The target was a DUF309 domain-containing protein from Bacillales: MKQYPEAYLAYLLYFHAERDYFECHEVMEEFWKEHPGDERSKTYVALIQIAVGMYHIRRGNRSGAAKMLQSAAGNMDAAHLASLGLDADKLKQILSQTLTQIEHQDYVYADINLPISDMALNAWCAAECERKGLMWQGASRLLDEELTHKHTRRDRSEVISERARQQQIRKEKGGAK

The starting design was a 70-residue minibinder: RIKELIEQFTKEELRIIFDAFYGEDGNGNPFDEKAVKKIRKKLGDKVKDLSPEELLLIAIRFSFYNDDLQ

Co-folded model of the target and the binder:
């Protein structure tokens, strides 16, 4: 297998096995901070935005998620994605499809899998998951409140969460298509 | 650390940073000079030593709280 950053490998496992999008954000943000001037910096930001977008979709915050996924698409570089073992064209297609799907009022959350083109990388991820008792590219556990709400909040956040949820409901009712 | 940087800002200041990148005219791109200039104009010395990428990552991290906030 090619040498990939350990944080990126962890990101892939969190994203596809545990569906822990908050941890995806944490490991890649830390890696980004530790590597100033990395030529793939925008691509790491795009990966963060994809995970944060999926986090918000799963929580029902589709308008904020759309902004994240649109931004991720704008931050992608095909050569940098290829150097990370990803198929850039398929990833753009997946993001475009996801953006279209979440516009619909009756959308039901669906996982996505990043298009890994490096077969050795994919095999490594699958083997690592097997060793850990995880399911590579397994379905989200939608009733797992720890994963759904895995972020730091202050007491005031509970009031604001209710306002954001009500705003999302109004957008879905009034802004469908 | 971005987590520690966020604690230095009020919610209103974080919303200014978030809206510059993810508001109606924002594109969530650290090379969006318009967004970065807007943030620096409004927040001045508080953000003068932060790179465009740091500002964007602050906005992205705030989205976890903004999901709860707005």
């Amino acid at each position: 297998m090619k040498q990939y950053p350990e944080a990126y490998l962890a990101y892939l496992l969190y994203f596809h096995a545990e569906r822990d999008y908050f941890e995806c954000h944490e490991v890649m943000e830390e890696f980004w901070k530790e590597h100033p001037g990395d030529e793939r910096s925008k691509t790491y930001v795009a990966l963060i935005q994809i995970a944060v977008g999926m986090y918000h979709i799963r929580r029902g915050n589709r308008s904020g998620a759309a902004k994240m996924l649109q931004s991720a698409a704008g931050n992608m570089d095909a050569a940098h994605l290829a150097s990370l073992g990803l198929d850039a064209d398929k990833l753009k297609q997946i993001l475009s499809q996801t953006l279209t799907q979440i516009e619909h009022q009756d959308y039901v959350y669906a996982d996505i899998n990043l298009p890994i083109s490096d077969m050795a990388l994919n095999a490594w991820c699958a083997a690592e998951c097997e060793r850990k008792g995880l399911m590579w590219q397994g379905a989200s556990r939608l009733l797992d409140e720890e994963l759904t709400h895995k972020h730091t909040r202050r007491d005031r956040s509970e009031v604001i969460s209710e306002r954001a949820r009500q705003q999302q409901i109004r957008k879905e009712k009034g802004g469908a298509k | 650390r971005i987590k520690e940087l966020i604690e230095q800002f009020t919610k209103e200041e974080l919303r200014i940073i978030f809206d510059a990148f993810y508001g109606e005219d924002g594109n969530g791109n650290p090379f969006d000079e318009k967004a970065v200039k807007k943030i620096r104009k409004k927040l001045g010395d508080k953000v003068k030593d932060l790179s465009p990428e740091e500002l964007l990552l602050i906005a992205i991290r705030f989205s976890f709280y903004n999901d709860d906030l707005q």

The site lay mostly on the target's helices, where Trp32, Val45, Ile48, Val52 and Met68 offered nonpolar surface among polar residues such as Glu26, Glu29 and Gln49. The binder met it chiefly with its fourth helix and a loop. All structures and outcomes here were computed, not measured. Each trial was compared with the reference, the best design up to that point.

The first trial was p.Ser51Leu, at a binder loop serine that grazed the target's Trp32. Against the reference, predicted binding came out worse. The leucine found no stable partner, the binder shifted, and its Glu54 left Trp32. The extra nonpolar bulk apparently disturbed the fit without adding packing of its own.

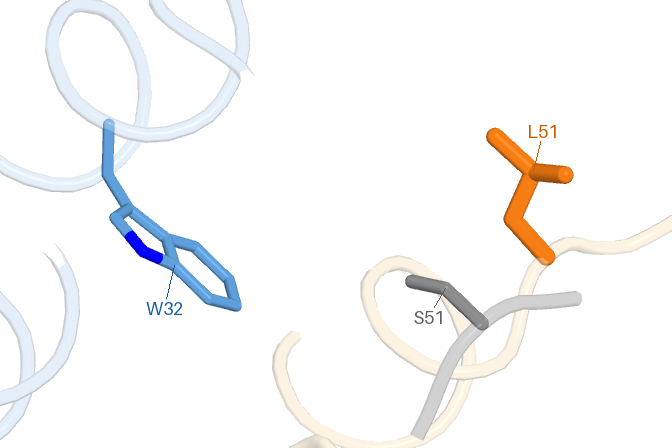
The p.Ser51Leu mutation, with the old side chain in gray, the new one in orange and the target's Trp32 in blue. Here and below, any dashes link polar atoms that lie close in one sampled model; some don't hold up in repeat predictions, and the text doesn't count them.

Next came p.Arg1Ser/p.Glu53Met. The binder's Arg1 had brushed target Lys33, and its Glu53, in helix 4, had rested on target Trp32. The prediction: a better binder, and the new reference. Ser1 remained marginal, while Met53 reached the target's Lys42 and Val45 as well as Trp32. A flexible, uncharged chain plausibly suited this greasy patch, though neither mutation was tested alone.

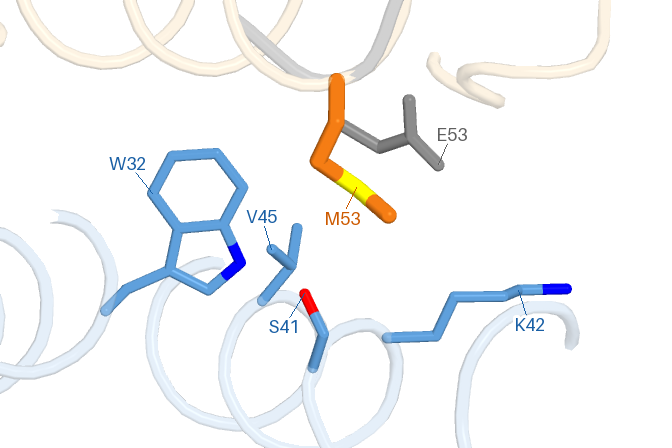
The p.Glu53Met mutation near target Trp32, Lys42 and Val45, with the old binder overlaid on the new pose.

The p.Asn29Asp mutation charged a binder loop residue that had skimmed target Ser71 and Asn75. In the model, the variant looked like neither a better nor a worse binder than the reference, and was not kept. Asp29 formed a salt bridge with target Lys42, but the loop traded backbone hydrogen bonds, so gains and losses may have cancelled.

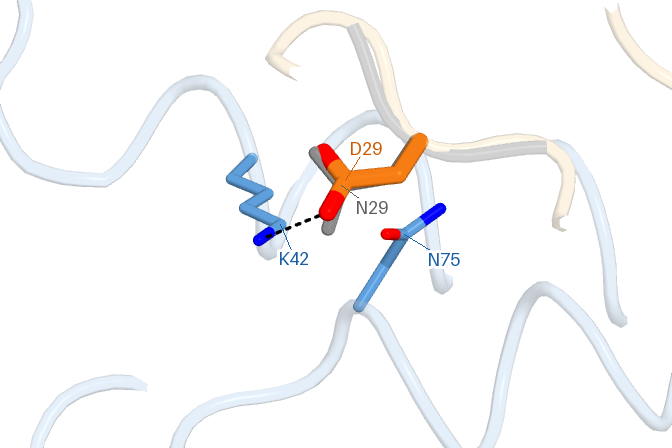
The p.Asn29Asp mutation near target Lys42 and Asn75, with the old binder overlaid on the new pose.

In p.Glu24Arg/p.Ile60Phe, the binder's loop residue Glu24 had hardly met target Lys67, while Ile60 in helix 4 had sat against target Gln49 and Val52. The variant's predicted engagement faded sharply. Arg24 stayed peripheral, and Phe60 added contacts with target His25, Ile48 and Met68, but binder Met53 and Leu57 each lost some packing. The ring may have been too bulky, although the charge reversal could also have contributed.

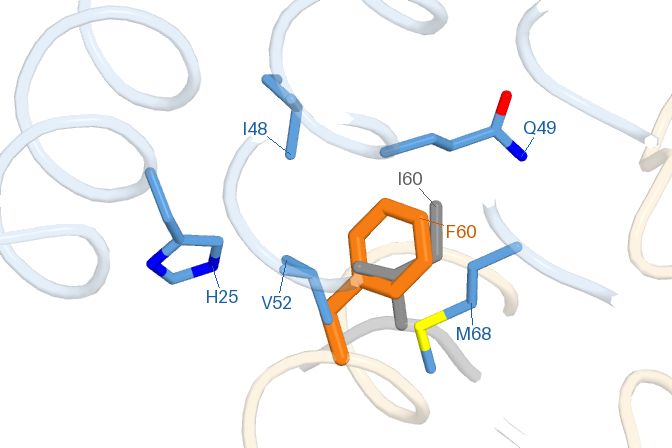
The p.Ile60Phe mutation among target His25, Ile48, Gln49, Val52 and Met68.

The p.Met53Glu/p.Ser63Thr trial changed two helix 4 residues: the methionine lying across target Trp32, Lys42 and Val45, and a serine hydrogen-bonded to target His56. Introducing the pair was predicted to lower binding. Glu53 retained only Trp32, Thr63 kept the hydrogen bond and pressed against His56, and the binder moved. Either lost methionine packing or threonine's extra methyl group could have been responsible.

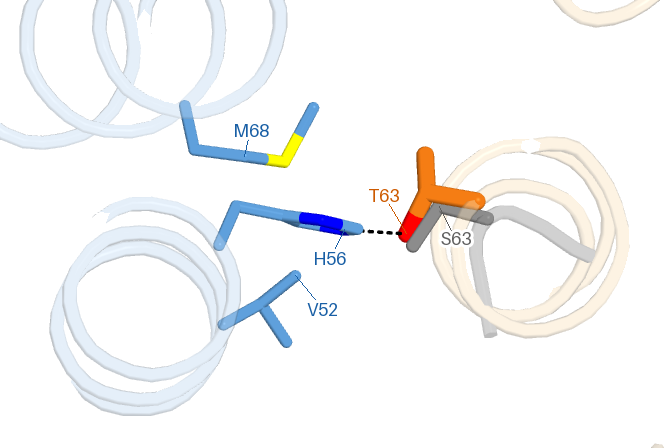
The p.Ser63Thr mutation beside target Val52, His56 and Met68.

Also in helix 4, p.Leu57Phe replaced a leucine that leaned on target Trp32 and Val45. With this mutation, the computed verdict was improvement, and it joined the reference. Phe57 spanned target Trp32 and Ile48, and the binder resettled with its Leu56 against Val45. A broad, nonpolar ring probably filled the space beside the tryptophan more fully.

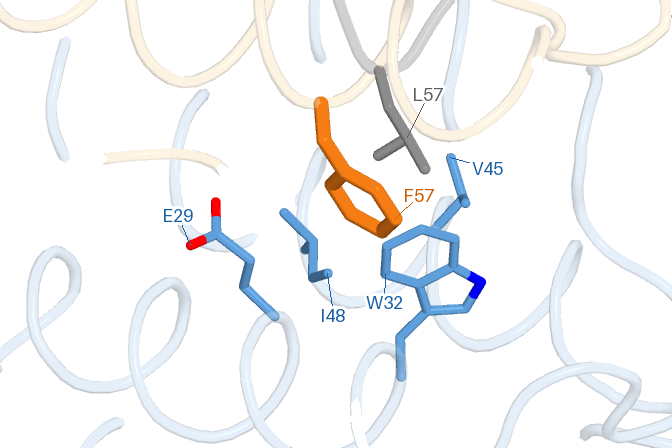
The p.Leu57Phe mutation among target Glu29, Trp32, Val45 and Ile48.

Then came p.Arg15Tyr/p.Pro30Ser. The binder's Arg15, in helix 2, had no lasting target contact, and its loop residue Pro30 only grazed target Asn75. Set against the reference, the pair was predicted to bind worse. Neither new residue held on to the target, and the contacts did not explain the decline. Proline restricts the backbone, so its removal may have loosened the loop.

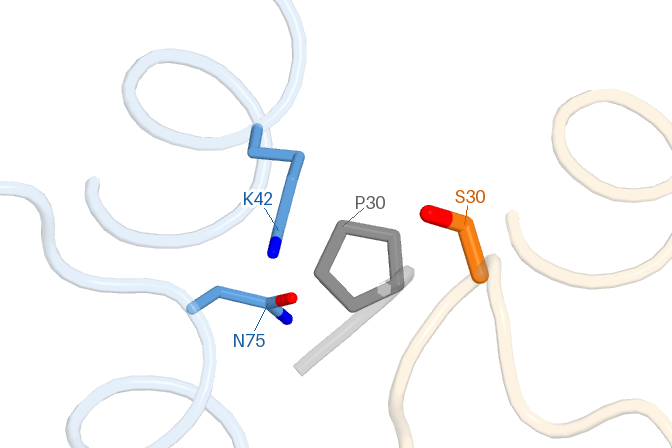
The p.Pro30Ser mutation near target Lys42 and Asn75.

The p.Tyr65Thr mutation removed a helix 4 ring that lay against target His151. The prediction: no real change in binding, so the reference stood. Threonine scarcely reached the histidine, suggesting that this packing had contributed little.

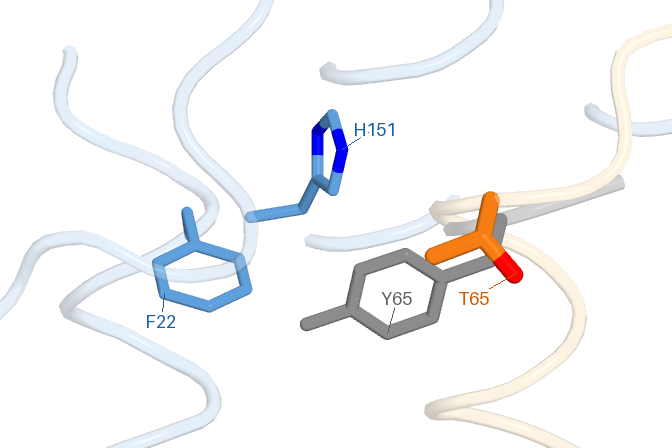
The p.Tyr65Thr mutation near target Phe22 and His151.

The p.Ile2His/p.Gln70Asn trial altered both ends of the binder. Ile2, in helix 1, had touched target Glu29, and Gln70 had shared a backbone hydrogen bond with target Lys67. The modelled variant looked no stronger or weaker than the reference and was left behind. His2 hydrogen-bonded to target Glu29 and Lys33, while Asn70 disengaged. The new bonds perhaps only offset losses elsewhere, or replaced bonds to water.

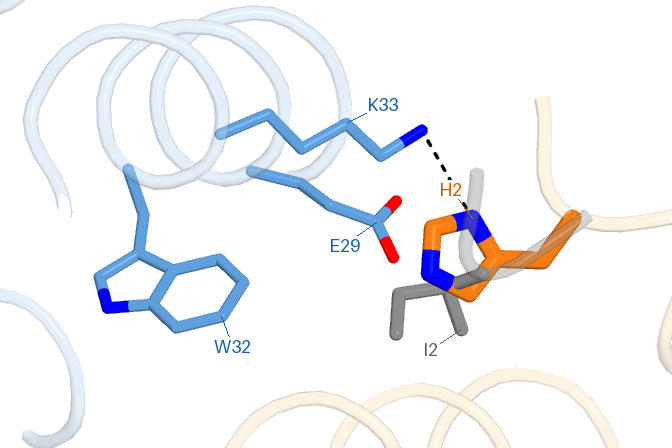
The p.Ile2His mutation near target Glu29, Trp32 and Lys33.

In p.Phe31Gln/p.Met53Glu, the binder's loop residue Phe31 had rested on target Lys42, and its Met53 on target Trp32 and Val45. Predicted engagement remained steady, and the reference was retained. Gln31 only brushed Lys42 and Glu53 lost Val45, but binder Phe57 picked up that valine. The ring may have covered for the methionine, which would make the value of position 53 depend on its neighbours.

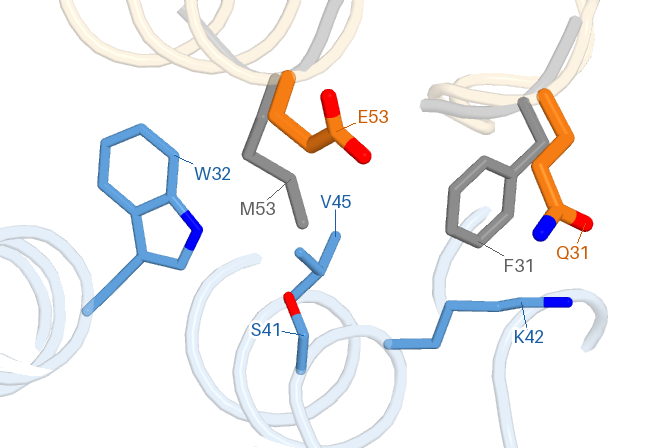
The p.Phe31Gln/p.Met53Glu mutations near target Trp32, Ser41, Lys42 and Val45.

The p.Glu54Lys/p.Leu69Ala pair changed a helix 4 glutamate lying on target Trp32 and a tail leucine touching target His56 and Gly64. Introducing it was expected to leave binding intact, and it was not carried forward. Lys54 still lay on Trp32, while Ala69 merely skimmed target Asn61. Either charged side chain could apparently offer the tryptophan its carbon stem, and the tail's packing seemed dispensable.

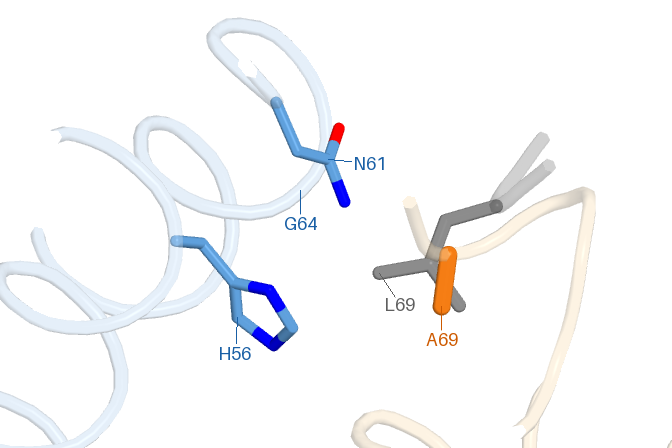
The p.Leu69Ala mutation near target His56, Asn61 and Gly64.

The p.Arg61Asn mutation replaced a helix 4 arginine that rested on target His25 and formed salt bridges with target Glu26 and Glu29. With asparagine there, the computed verdict was impairment. Binder Asn61 hydrogen-bonded to His25 and Glu29, and binder Lys3 took up Glu26. A short, neutral side chain was probably a poor substitute for a long, positive one beside these acids.

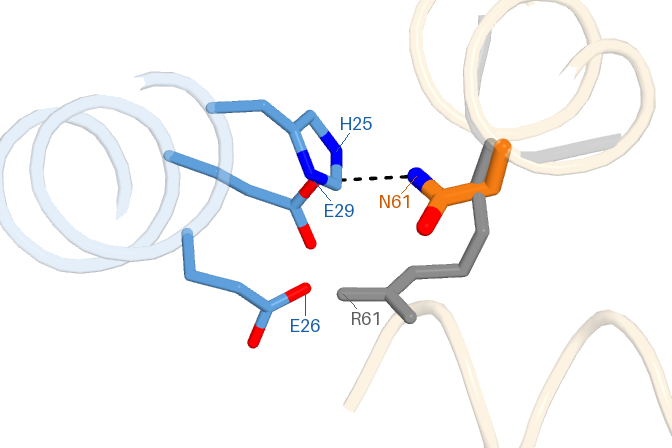
The p.Arg61Asn mutation facing target His25, Glu26 and Glu29.

Next was p.Ile2Leu/p.Phe57Tyr. The binder's Ile2 had contacted target Glu29, and its Phe57 target Trp32 and Ile48. The variant's predicted engagement fell steeply. Leu2 kept Glu29, and Tyr57 kept the ring's partners while adding Glu29, so the contacts alone did not explain the drop. Burying tyrosine's hydroxyl may have been costly, but the leucine could not be cleared of blame.

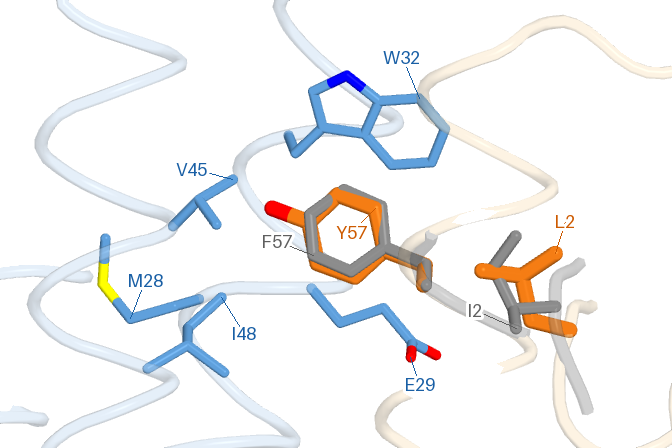
The p.Ile2Leu/p.Phe57Tyr mutations near target Met28, Glu29, Trp32, Val45 and Ile48.

The p.Leu56Asp/p.Phe64Leu mutations both fell in helix 4. Leu56 had leaned on target Val45, while Phe64 had nestled among target Phe22, His25, Val52 and Tyr55, with a backbone hydrogen bond to target His151. Introducing them was predicted to raise binding, and the variant became the reference. Leu64 kept the same pocket without the His151 bond. Asp56 made only glancing contact, and binder Pro30 and Phe57 took over Val45. Leucine may have fitted the pocket more comfortably, or aspartate may have left its neighbours room to settle.

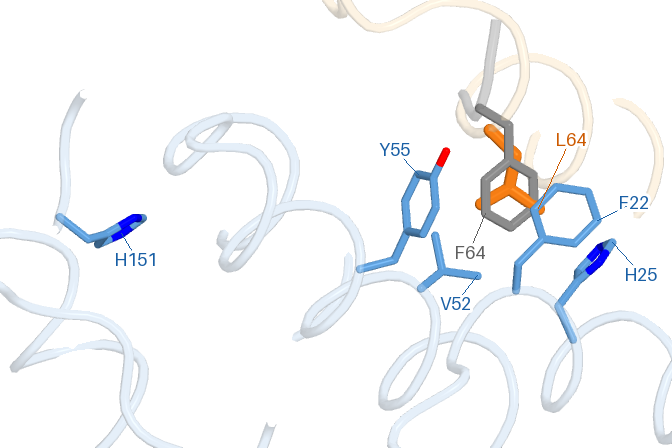
The p.Phe64Leu mutation among target Phe22, His25, Val52, Tyr55 and His151.

In p.Tyr22Leu/p.Ile60Ser, the binder's Tyr22, in helix 2, had hydrogen-bonded to target Gln49 and touched target Met68, and its Ile60 had sat on target Ile48 and Val52. Against the reference, predicted binding was far worse. The variant could not be placed reliably, so its contacts were unknown. Losing a hydrogen bond and central nonpolar packing together plausibly undermined the interface.

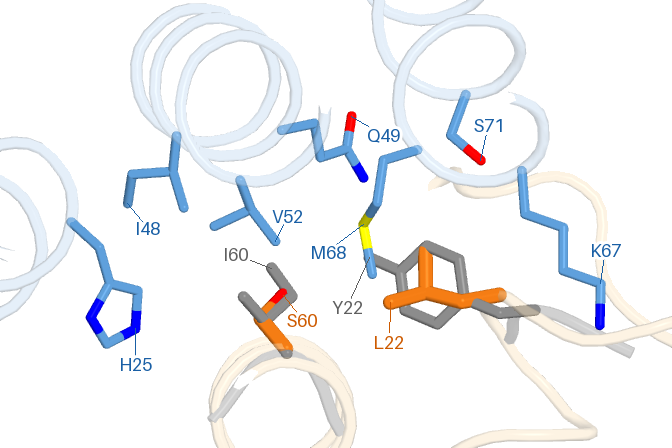
The p.Tyr22Leu/p.Ile60Ser variant overlaid on the earlier design's pose, near target Ile48, Gln49, Val52 and Met68.

The best design carried p.Arg1Ser/p.Glu53Met/p.Leu56Asp/p.Leu57Phe/p.Phe64Leu and was predicted to bind far better than the start, with a confidently modelled interface: SIKELIEQFTKEELRIIFDAFYGEDGNGNPFDEKAVKKIRKKLGDKVKDLSPMELDFIAIRFSLYNDDLQ

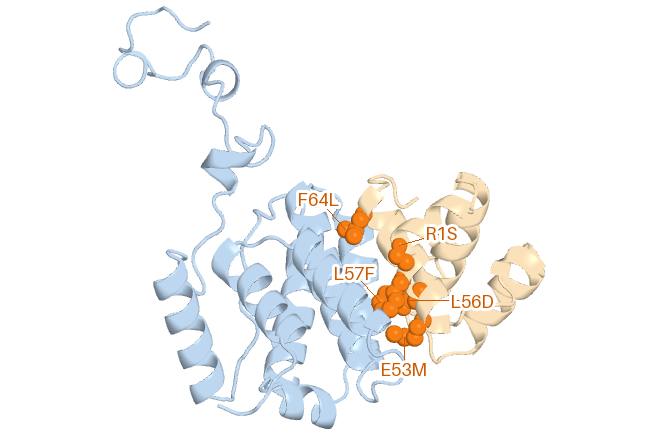
The final complex, with the target in pale blue, the binder in pale orange and side chains that differ from the start as orange spheres.

Against this target, the predictions favored a well-fitted nonpolar stripe along the binder's helix 4: phenylalanine at 57 against target Trp32 and Ile48, isoleucine at 60 over target Ile48 and Val52, and leucine at 64 between target Phe22 and Tyr55. Methionine at 53 extended the stripe, though it seemed replaceable once Phe57 was present. Beside it, they favored a long, positive side chain at 61 to meet target Glu26 and Glu29. The best design also kept Ser51, Pro30 and the hydrogen bonds from its Tyr22 and Ser63 to target Gln49 and His56. Of these preferences, only those at 51, 57 and 61 rested on single mutations.

Binder positions 29, 54, 65, 69 and 70 appeared tolerant of the changes tried. The predictions argued against leucine at 51 and asparagine at 61 and, on paired evidence, against tyrosine at 57, leucine at 22, and either a bulky ring or a small polar residue at 60. They favored side chains matched in size and polarity to each patch over those that simply touched more of the target.